# Mutating a nanobody against a DUF503 domain-containing protein

The target is a DUF503 domain-containing protein from Candidatus Aminicenantes bacterium.

Target sequence: MVIGLLLLEVHFPHATSLKDKRAALSGFKERIRRRFNVALAEVANQDKWQLASLAFITVNNERGIVDQTLEKIINEAEASLEGEIVQSKIVHL

Starting nanobody, numbered sequentially along its chain: QVQLVESGGSLVQPGGSLRLSCAASGRTDSILAMGWFRQAPGKEREFVAAISIITGSTNYADSAKGRFTLSRDNTKNTVYLQMNSLKPDDTAVYYCAASLSLKDPSAEERYKYWGQGTQVTVSS

Computed backbone of the complex, before any changes:
Amino acid sequence: MVIGLLLLEVHFPHATSLKDKRAALSGFKERIRRRFNVALAEVANQDKWQLASLAFITVNNERGIVDQTLEKIINEAEASLEGEIVQSKIVHL
Amino acid sequence: QVQLVESGGSLVQPGGSLRLSCAASGRTDSILAMGWFRQAPGKEREFVAAISIITGSTNYADSAKGRFTLSRDNTKNTVYLQMNSLKPDDTAVYYCAASLSLKDPSAEERYKYWGQGTQVTVSS
Repeated sequence: MVIGLLLLEVHFPHATSLKDKRAALSGFKERIRRRFNVALAEVANQDKWQLASLAFITVNNERGIVDQTLEKIINEAEASLEGEIVQSKIVHL
Repeated sequence: QVQLVESGGSLVQPGGSLRLSCAASGRTDSILAMGWFRQAPGKEREFVAAISIITGSTNYADSAKGRFTLSRDNTKNTVYLQMNSLKPDDTAVYYCAASLSLKDPSAEERYKYWGQGTQVTVSS
């Protein structure tokens, strides 16, 4: 059994409101929940226009499958959030 | 706050092999990709190869495909470039680089951290 935790901090250099950030995050969270076997939450910086802190957790039999899932989540974040990853951490539990 | 240290650069005859190493230290937990670039005298720095630290998935420049193999050591934050069938055209300073992004792995502007470089010379 392999449990993967991904912690992401994303900077949105062009965000001009909390409303715009929250709309983008809501769509992203919906797509991730629909596409992946993952639990996710925004875990900090909910009150900041240009910063989001996200946590993702997934479980599988094989580390390779866990790592592929987390990498696909990172790719989706980079493609759809129009932001820059400024910090990440992957922990296998 | 990430330091990259290359090693393994050497003089070698055409057809020979070398293995380059790059060790990352410091605050390495945000690194998502590592890559190799090279610069020959009088030329622009060019992409050689990159690897995802997460899955080990690799990308190679056309000039490296079939001859170079990039791999990683999960436990030490170290990547290795195995270079086989070396040619005089491979003579260059080889730079290790690290990125906080998986996007556009061949684009040098994606890489935030750079090593000092290691000289590879292929001559008869």

All structures and outcomes here are computed predictions, with no experiment to confirm them.

## CDR3 and CDR1 at the target's helix and strand

Problem: Binder Lys103 only grazes target Glu78. Is the Lys103 to Asn variant predicted to hold onto the target as well as the starting design?

Solution: No, far less well. The candidate has no reliable pose, and so faint an original contact does not explain the loss.

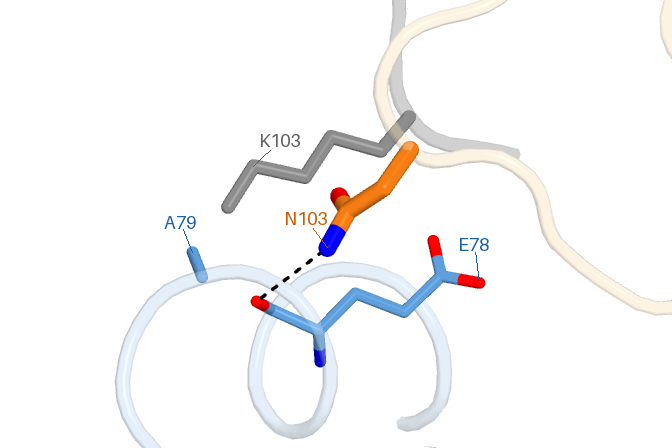
Lys103 to Asn near target Glu78 and Ala79, with the old side chain gray, the new one orange and target residues blue. The close-ups each come from a single predicted structure, whose polar contacts are dashed; the text counts only contacts that most of the models share.

Problem: Binder Leu32 packs against target Ile74, while binder Leu100 brushes target Glu78, Ile85 and Val86. Does combining Leu32 to Met with Leu100 to Arg weaken or strengthen the predicted association?

Solution: It weakens it greatly, leaving the binder's placement uncertain. Flexible Met or charged Arg may suit these largely nonpolar surroundings poorly, but neither can be singled out.

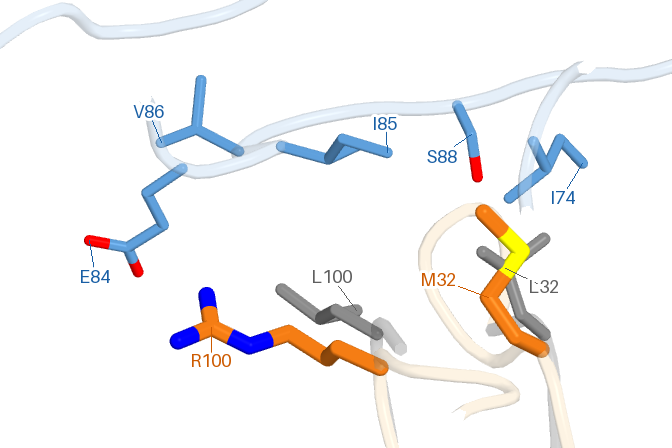
Leu32 to Met and Leu100 to Arg, with target Ile74, Ile85 and Val86.

Problem: Can you tell me whether Leu32 to Ile, at the binder's contact with target Ile74, improves or worsens predicted binding?

Solution: It worsens it sharply, and no dependable pose emerges. Ile is the same size as Leu but branches closer to the backbone, so shape probably matters here.

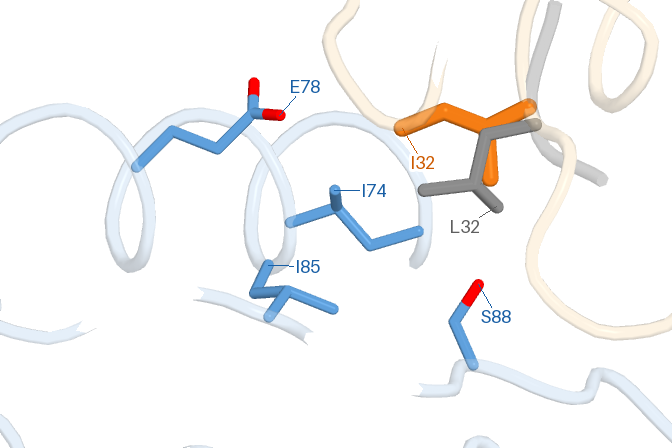
Leu32 to Ile near target Ile74, Glu78, Ile85 and Ser88.

## CDR2 and CDR1 across the binding site

Problem: Binder Ile54 rests against target Asp67, Glu71 and Ile90. Is the Ile54 to Glu variant expected to hold on as well as the current lead?

Solution: No, much less well, and it cannot be placed with confidence. Trading a nonpolar side chain for an acid beside two target acids likely costs packing and adds repulsion.

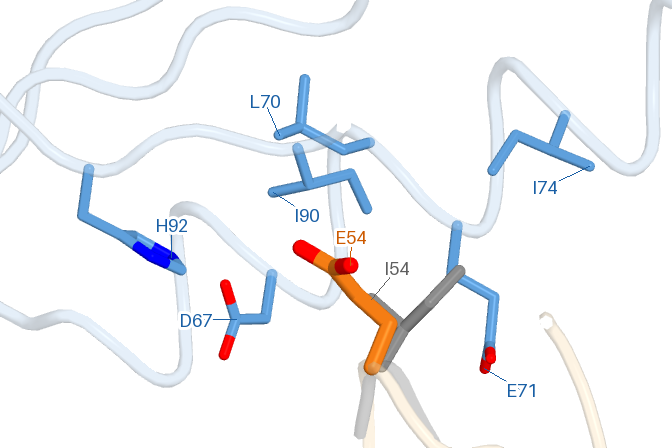
Ile54 to Glu, overlaid on the earlier pose, with target Asp67, Glu71 and Ile90.

Problem: Binder Asp29 lightly touches target Ser88 and Lys89, and binder Ala33 has no lasting target contact. Does Asp29 to Phe together with Ala33 to Arg weaken or strengthen the modelled association?

Solution: It strengthens it greatly, and this candidate becomes the current lead, carrying both mutations forward. Phe29 packs against target Gln87 and Lys89, while Arg33 makes no steady contact. The ring's packing could help, or Arg33 could act indirectly on the loops, but their contributions cannot be separated.

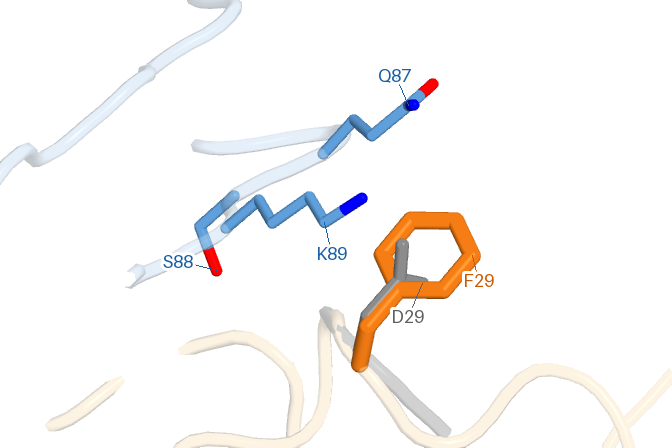
Asp29 to Phe beside target Gln87, Ser88 and Lys89.

Problem: Binder Ser52 hydrogen-bonds to target Glu71. Does Ser52 to Gln improve or worsen predicted binding?

Solution: It worsens it severely, with no trustworthy pose. Gln can also donate hydrogen bonds, but is probably too long for the spacing that suits Ser.

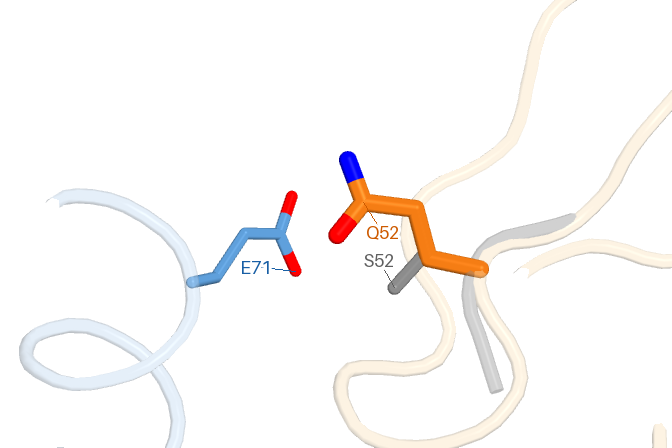
Ser52 to Gln, overlaid on the earlier pose, with target Glu71.

## Hydrogen bonds to the target's glutamates and strand

Problem: Binder Ser101 hydrogen-bonds to target Glu78. Does the Ser101 to Lys variant keep the current lead's predicted hold?

Solution: No, it falls far short, and its position is unresolved. Opposite charges look attractive, but long Lys likely cannot reproduce a small hydroxyl's close hydrogen bond.

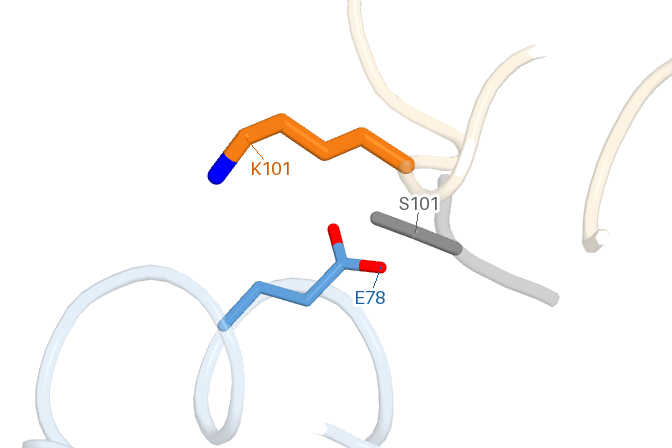
Ser101 to Lys beside target Glu78.

Problem: Binder Ser30 hydrogen-bonds with target Ser88 through each residue's backbone, and binder Ser52 bonds to target Glu71. Does Ser30 to Lys plus Ser52 to Lys weaken or strengthen the computed association?

Solution: It weakens it drastically, and the model finds no convincing arrangement. Either lysine may crowd a site suited to serine, though this candidate cannot show which.

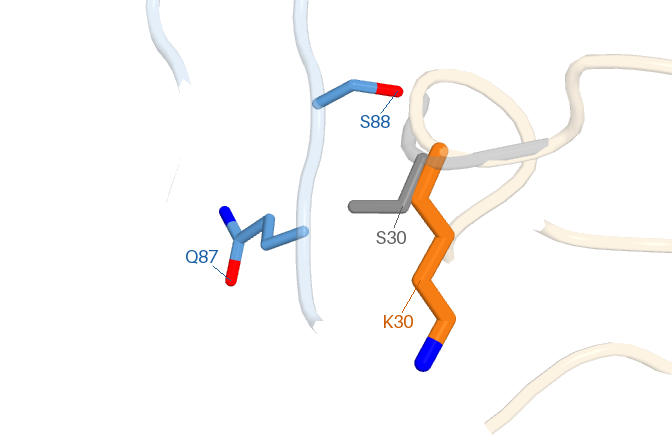
Ser30 to Lys beside target Gln87 and Ser88.

## CDR3 beside target Glu78, Ile85 and Val86

Problem: In the current lead, binder Lys103 packs against target Glu78, bonds to it through its own backbone and also bonds to Glu78's backbone. Can you tell me whether Lys103 to Tyr improves or worsens predicted binding?

Solution: It worsens it greatly, leaving no reliable pose. A rigid, neutral ring probably cannot replace a flexible, positive side chain at this acidic spot.

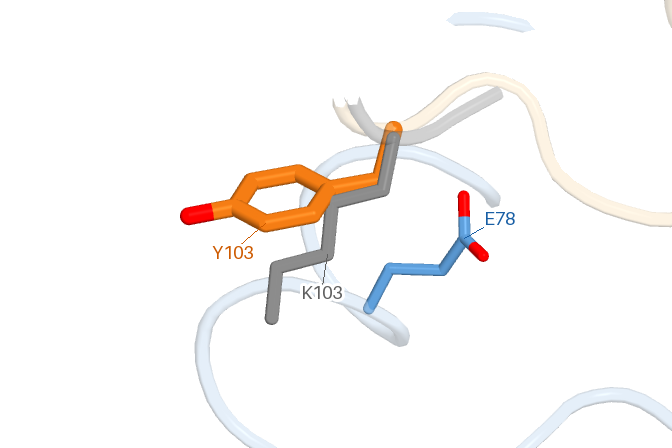
Lys103 to Tyr, overlaid on the earlier pose, with target Glu78.

Problem: Binder Leu100 just skims target Ile85 and Val86. Is the Leu100 to Gly variant predicted to hold on as well?

Solution: No, far less well, and its placement is uncertain. Such slight contacts hardly explain this, so Leu100 may help maintain the shape of CDR3.

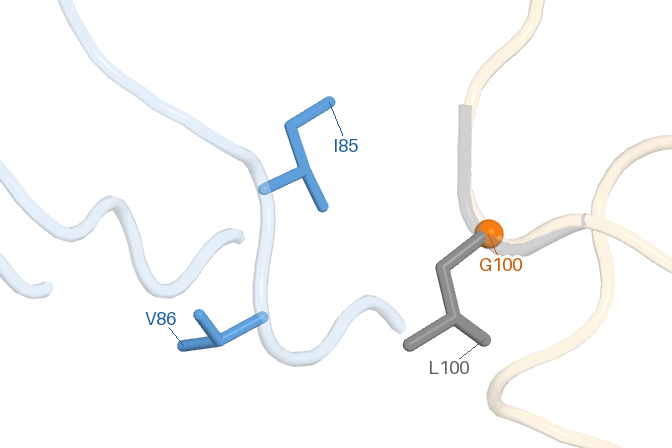
Leu100 to Gly, overlaid on the earlier pose, with target Ile85 and Val86.

Problem: At the same light contact with target Ile85 and Val86, does binder Leu100 to Asn weaken or strengthen the predicted association?

Solution: It weakens it sharply, again without a dependable pose. Asn is near Leu in size but polar, which suggests that this position needs nonpolar bulk.

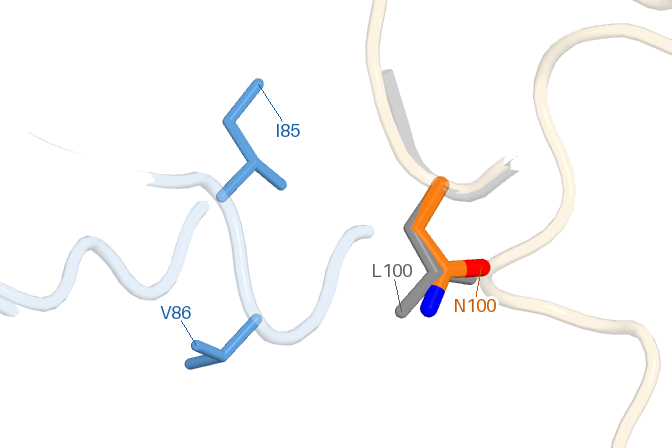
Leu100 to Asn, overlaid on the earlier pose, with target Ile85 and Val86.

Problem: With Phe29 and Arg33 now in the binder, and its Lys103 packed and hydrogen-bonded against target Glu78, does Lys103 to Asn improve or worsen predicted binding?

Solution: It worsens it, though less severely than in the starting design. Asn103 keeps the packing and the bond from its own backbone, but loses the bond to Glu78's backbone. Lysine's reach and charge are the likely difference.

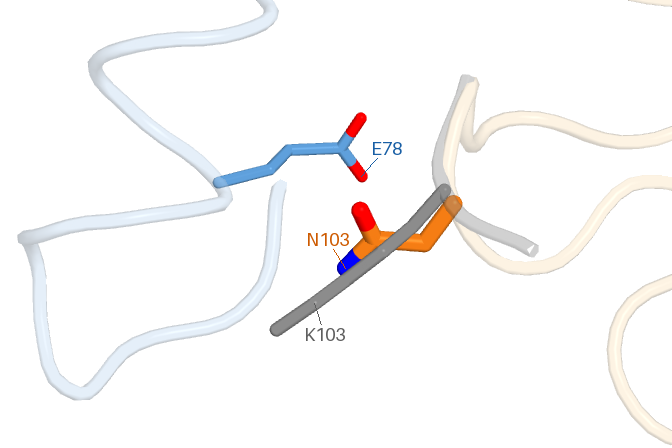
Lys103 to Asn beside target Glu78.

## The CDR1 and CDR2 contacts

Problem: Binder Ile54 packs against target Asp67, Glu71 and Ile90. Is the Ile54 to His variant expected to hold on as well as before?

Solution: No, much less well, and no credible pose results. Since His fares poorly without Glu's negative charge, losing Ile's nonpolar, branched shape may matter in itself.

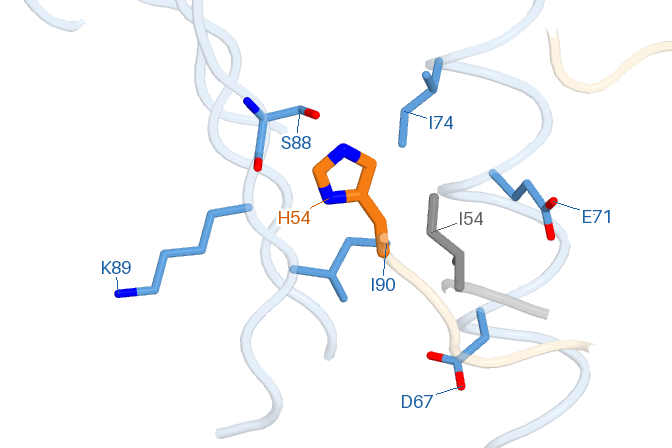
Ile54 to His among target Asp67, Glu71, Ile74 and Ile90.

Problem: Binder Phe29 lies against target Gln87 and Lys89. Does Phe29 to Glu weaken or strengthen the modelled association?

Solution: It strengthens it, and the candidate becomes the current lead, with Glu29 and Arg33 carried forward. Glu29 only grazes target Ser88 and Lys89, so the contacts do not explain the gain. Loose attraction to Lys89 is possible, and the ring's packing appears dispensable.

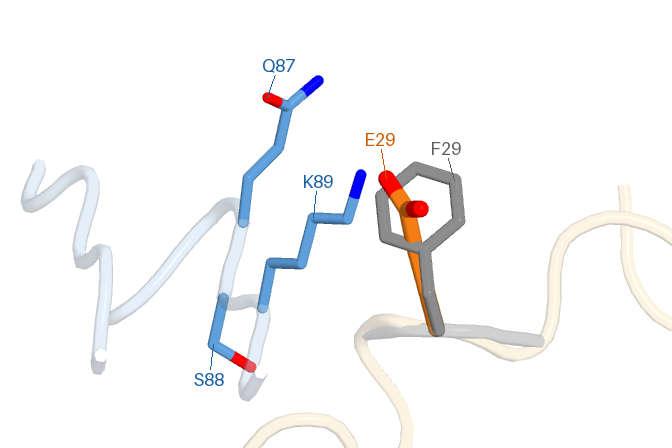
Phe29 to Glu beside target Gln87, Ser88 and Lys89.

Problem: Binder Leu32 still packs against target Ile74. Can you tell me whether Leu32 to Phe improves or worsens predicted binding?

Solution: It worsens it greatly, and the binder's position is unresolved. As with Ile, being nonpolar is apparently not enough without Leu's shape.

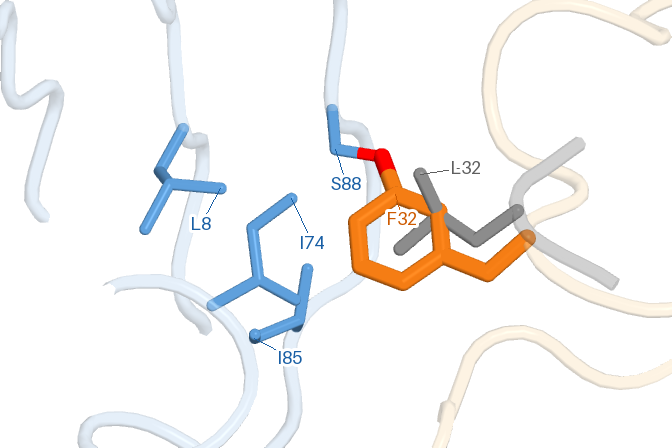
Leu32 to Phe near target Leu8, Ile74, Ile85 and Ser88.

Problem: Binder Thr55 packs against target Asp67, Gln68 and Glu71, and hydrogen-bonds to Glu71. Does the Thr55 to Asp variant keep the predicted hold?

Solution: No, it holds on far less well and lacks a trustworthy pose. Asp removes a hydroxyl donor and adds negative charge, which this acidic helix likely repels.

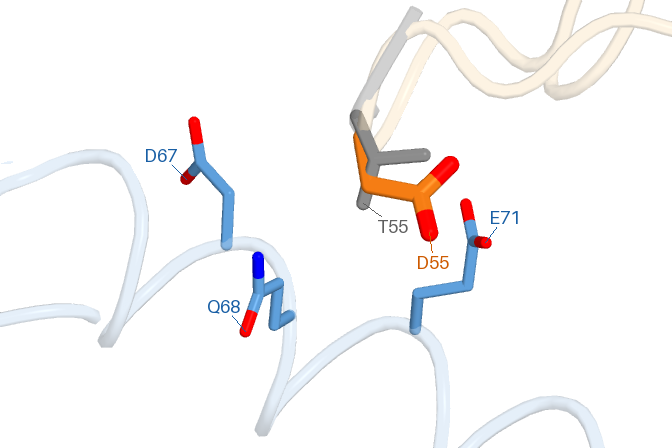
Thr55 to Asp, overlaid on the earlier pose, with target Asp67, Gln68 and Glu71.

Problem: Binder Ser30 packs against target Gln87 and bonds with Ser88, while binder Ile54 meets target Asp67, Glu71 and Ile90. Does Ser30 to Met with Ile54 to Met weaken or strengthen the computed association?

Solution: It weakens it severely, with no convincing placement. Position 30 loses its hydroxyl and position 54 its branching, and either could be responsible.

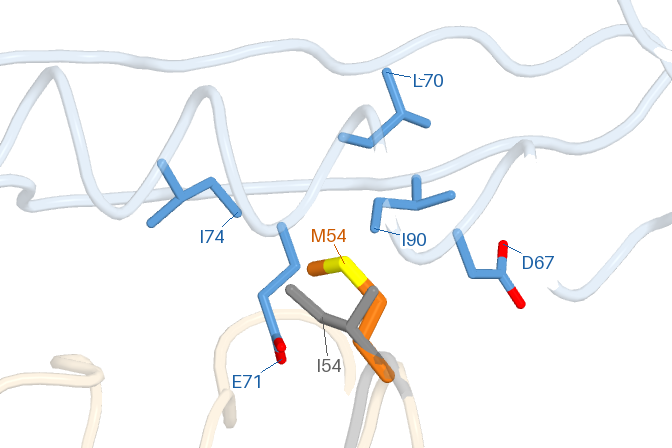
Ile54 to Met among target Asp67, Leu70, Glu71, Ile74 and Ile90.

Problem: Binder Ser30 engages target Gln87 and Ser88, and binder Lys103 packs and bonds against target Glu78. Does Ser30 to Thr with Lys103 to Glu improve or worsen predicted binding?

Solution: It worsens it greatly, and no reliable pose emerges. Repulsion between Glu103 and target Glu78 is plausible, but Thr's extra methyl could also interfere.

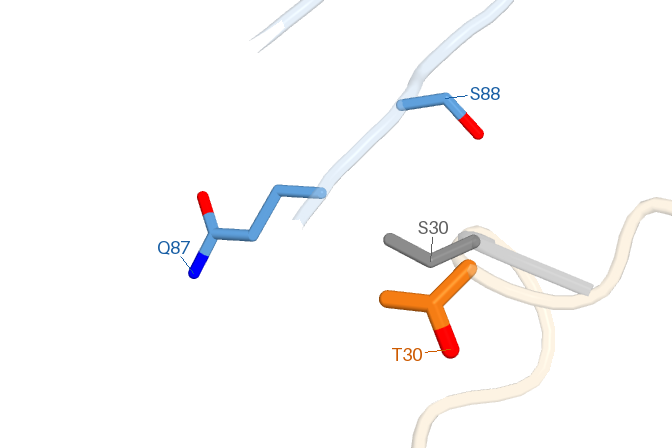
Ser30 to Thr, overlaid on the earlier pose, with target Gln87 and Ser88.

## What the target wants from a binder

The best design differs from the start by Asp29 to Glu and Ala33 to Arg. It is predicted to bind far better, with a confidently modelled interface.

Final sequence: QVQLVESGGSLVQPGGSLRLSCAASGRTESILRMGWFRQAPGKEREFVAAISIITGSTNYADSAKGRFTLSRDNTKNTVYLQMNSLKPDDTAVYYCAASLSLKDPSAEERYKYWGQGTQVTVSS

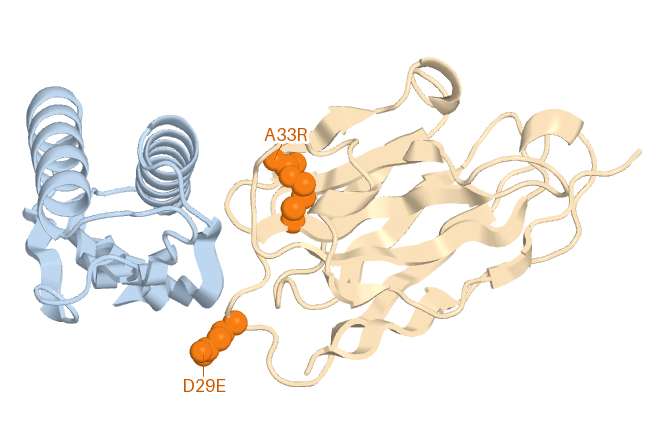
The final complex, with the target pale blue, the binder pale orange and the side chains that differ from the start as orange spheres.

Along the target's acidic helix, the predictions favor small hydroxyl side chains: binder Ser52 and Thr55 for target Glu71, and binder Ser101 for target Glu78. Binder Lys103 also suits Glu78, outperforming Asn and Tyr. On the target's strand, binder Ser30 bonds with Ser88, although it was never mutated alone.

For packing, they favor binder Leu32 against target Ile74, binder Ile54 against target Asp67, Glu71 and Ile90, and binder Leu100 despite its faint contacts. Binder Leu102, never mutated, packs against target Glu71 and Ile74 and bonds to Glu78 through its backbone.

The predicted gains come from CDR1 positions with little or no target contact in the final design. Glu is favored over Phe at binder position 29, while Arg33's own contribution remains unknown. The predictions argue against placing acids beside the target's acidic helix, lengthening the hydrogen-bonding serines, or assuming that one nonpolar side chain can stand in for another.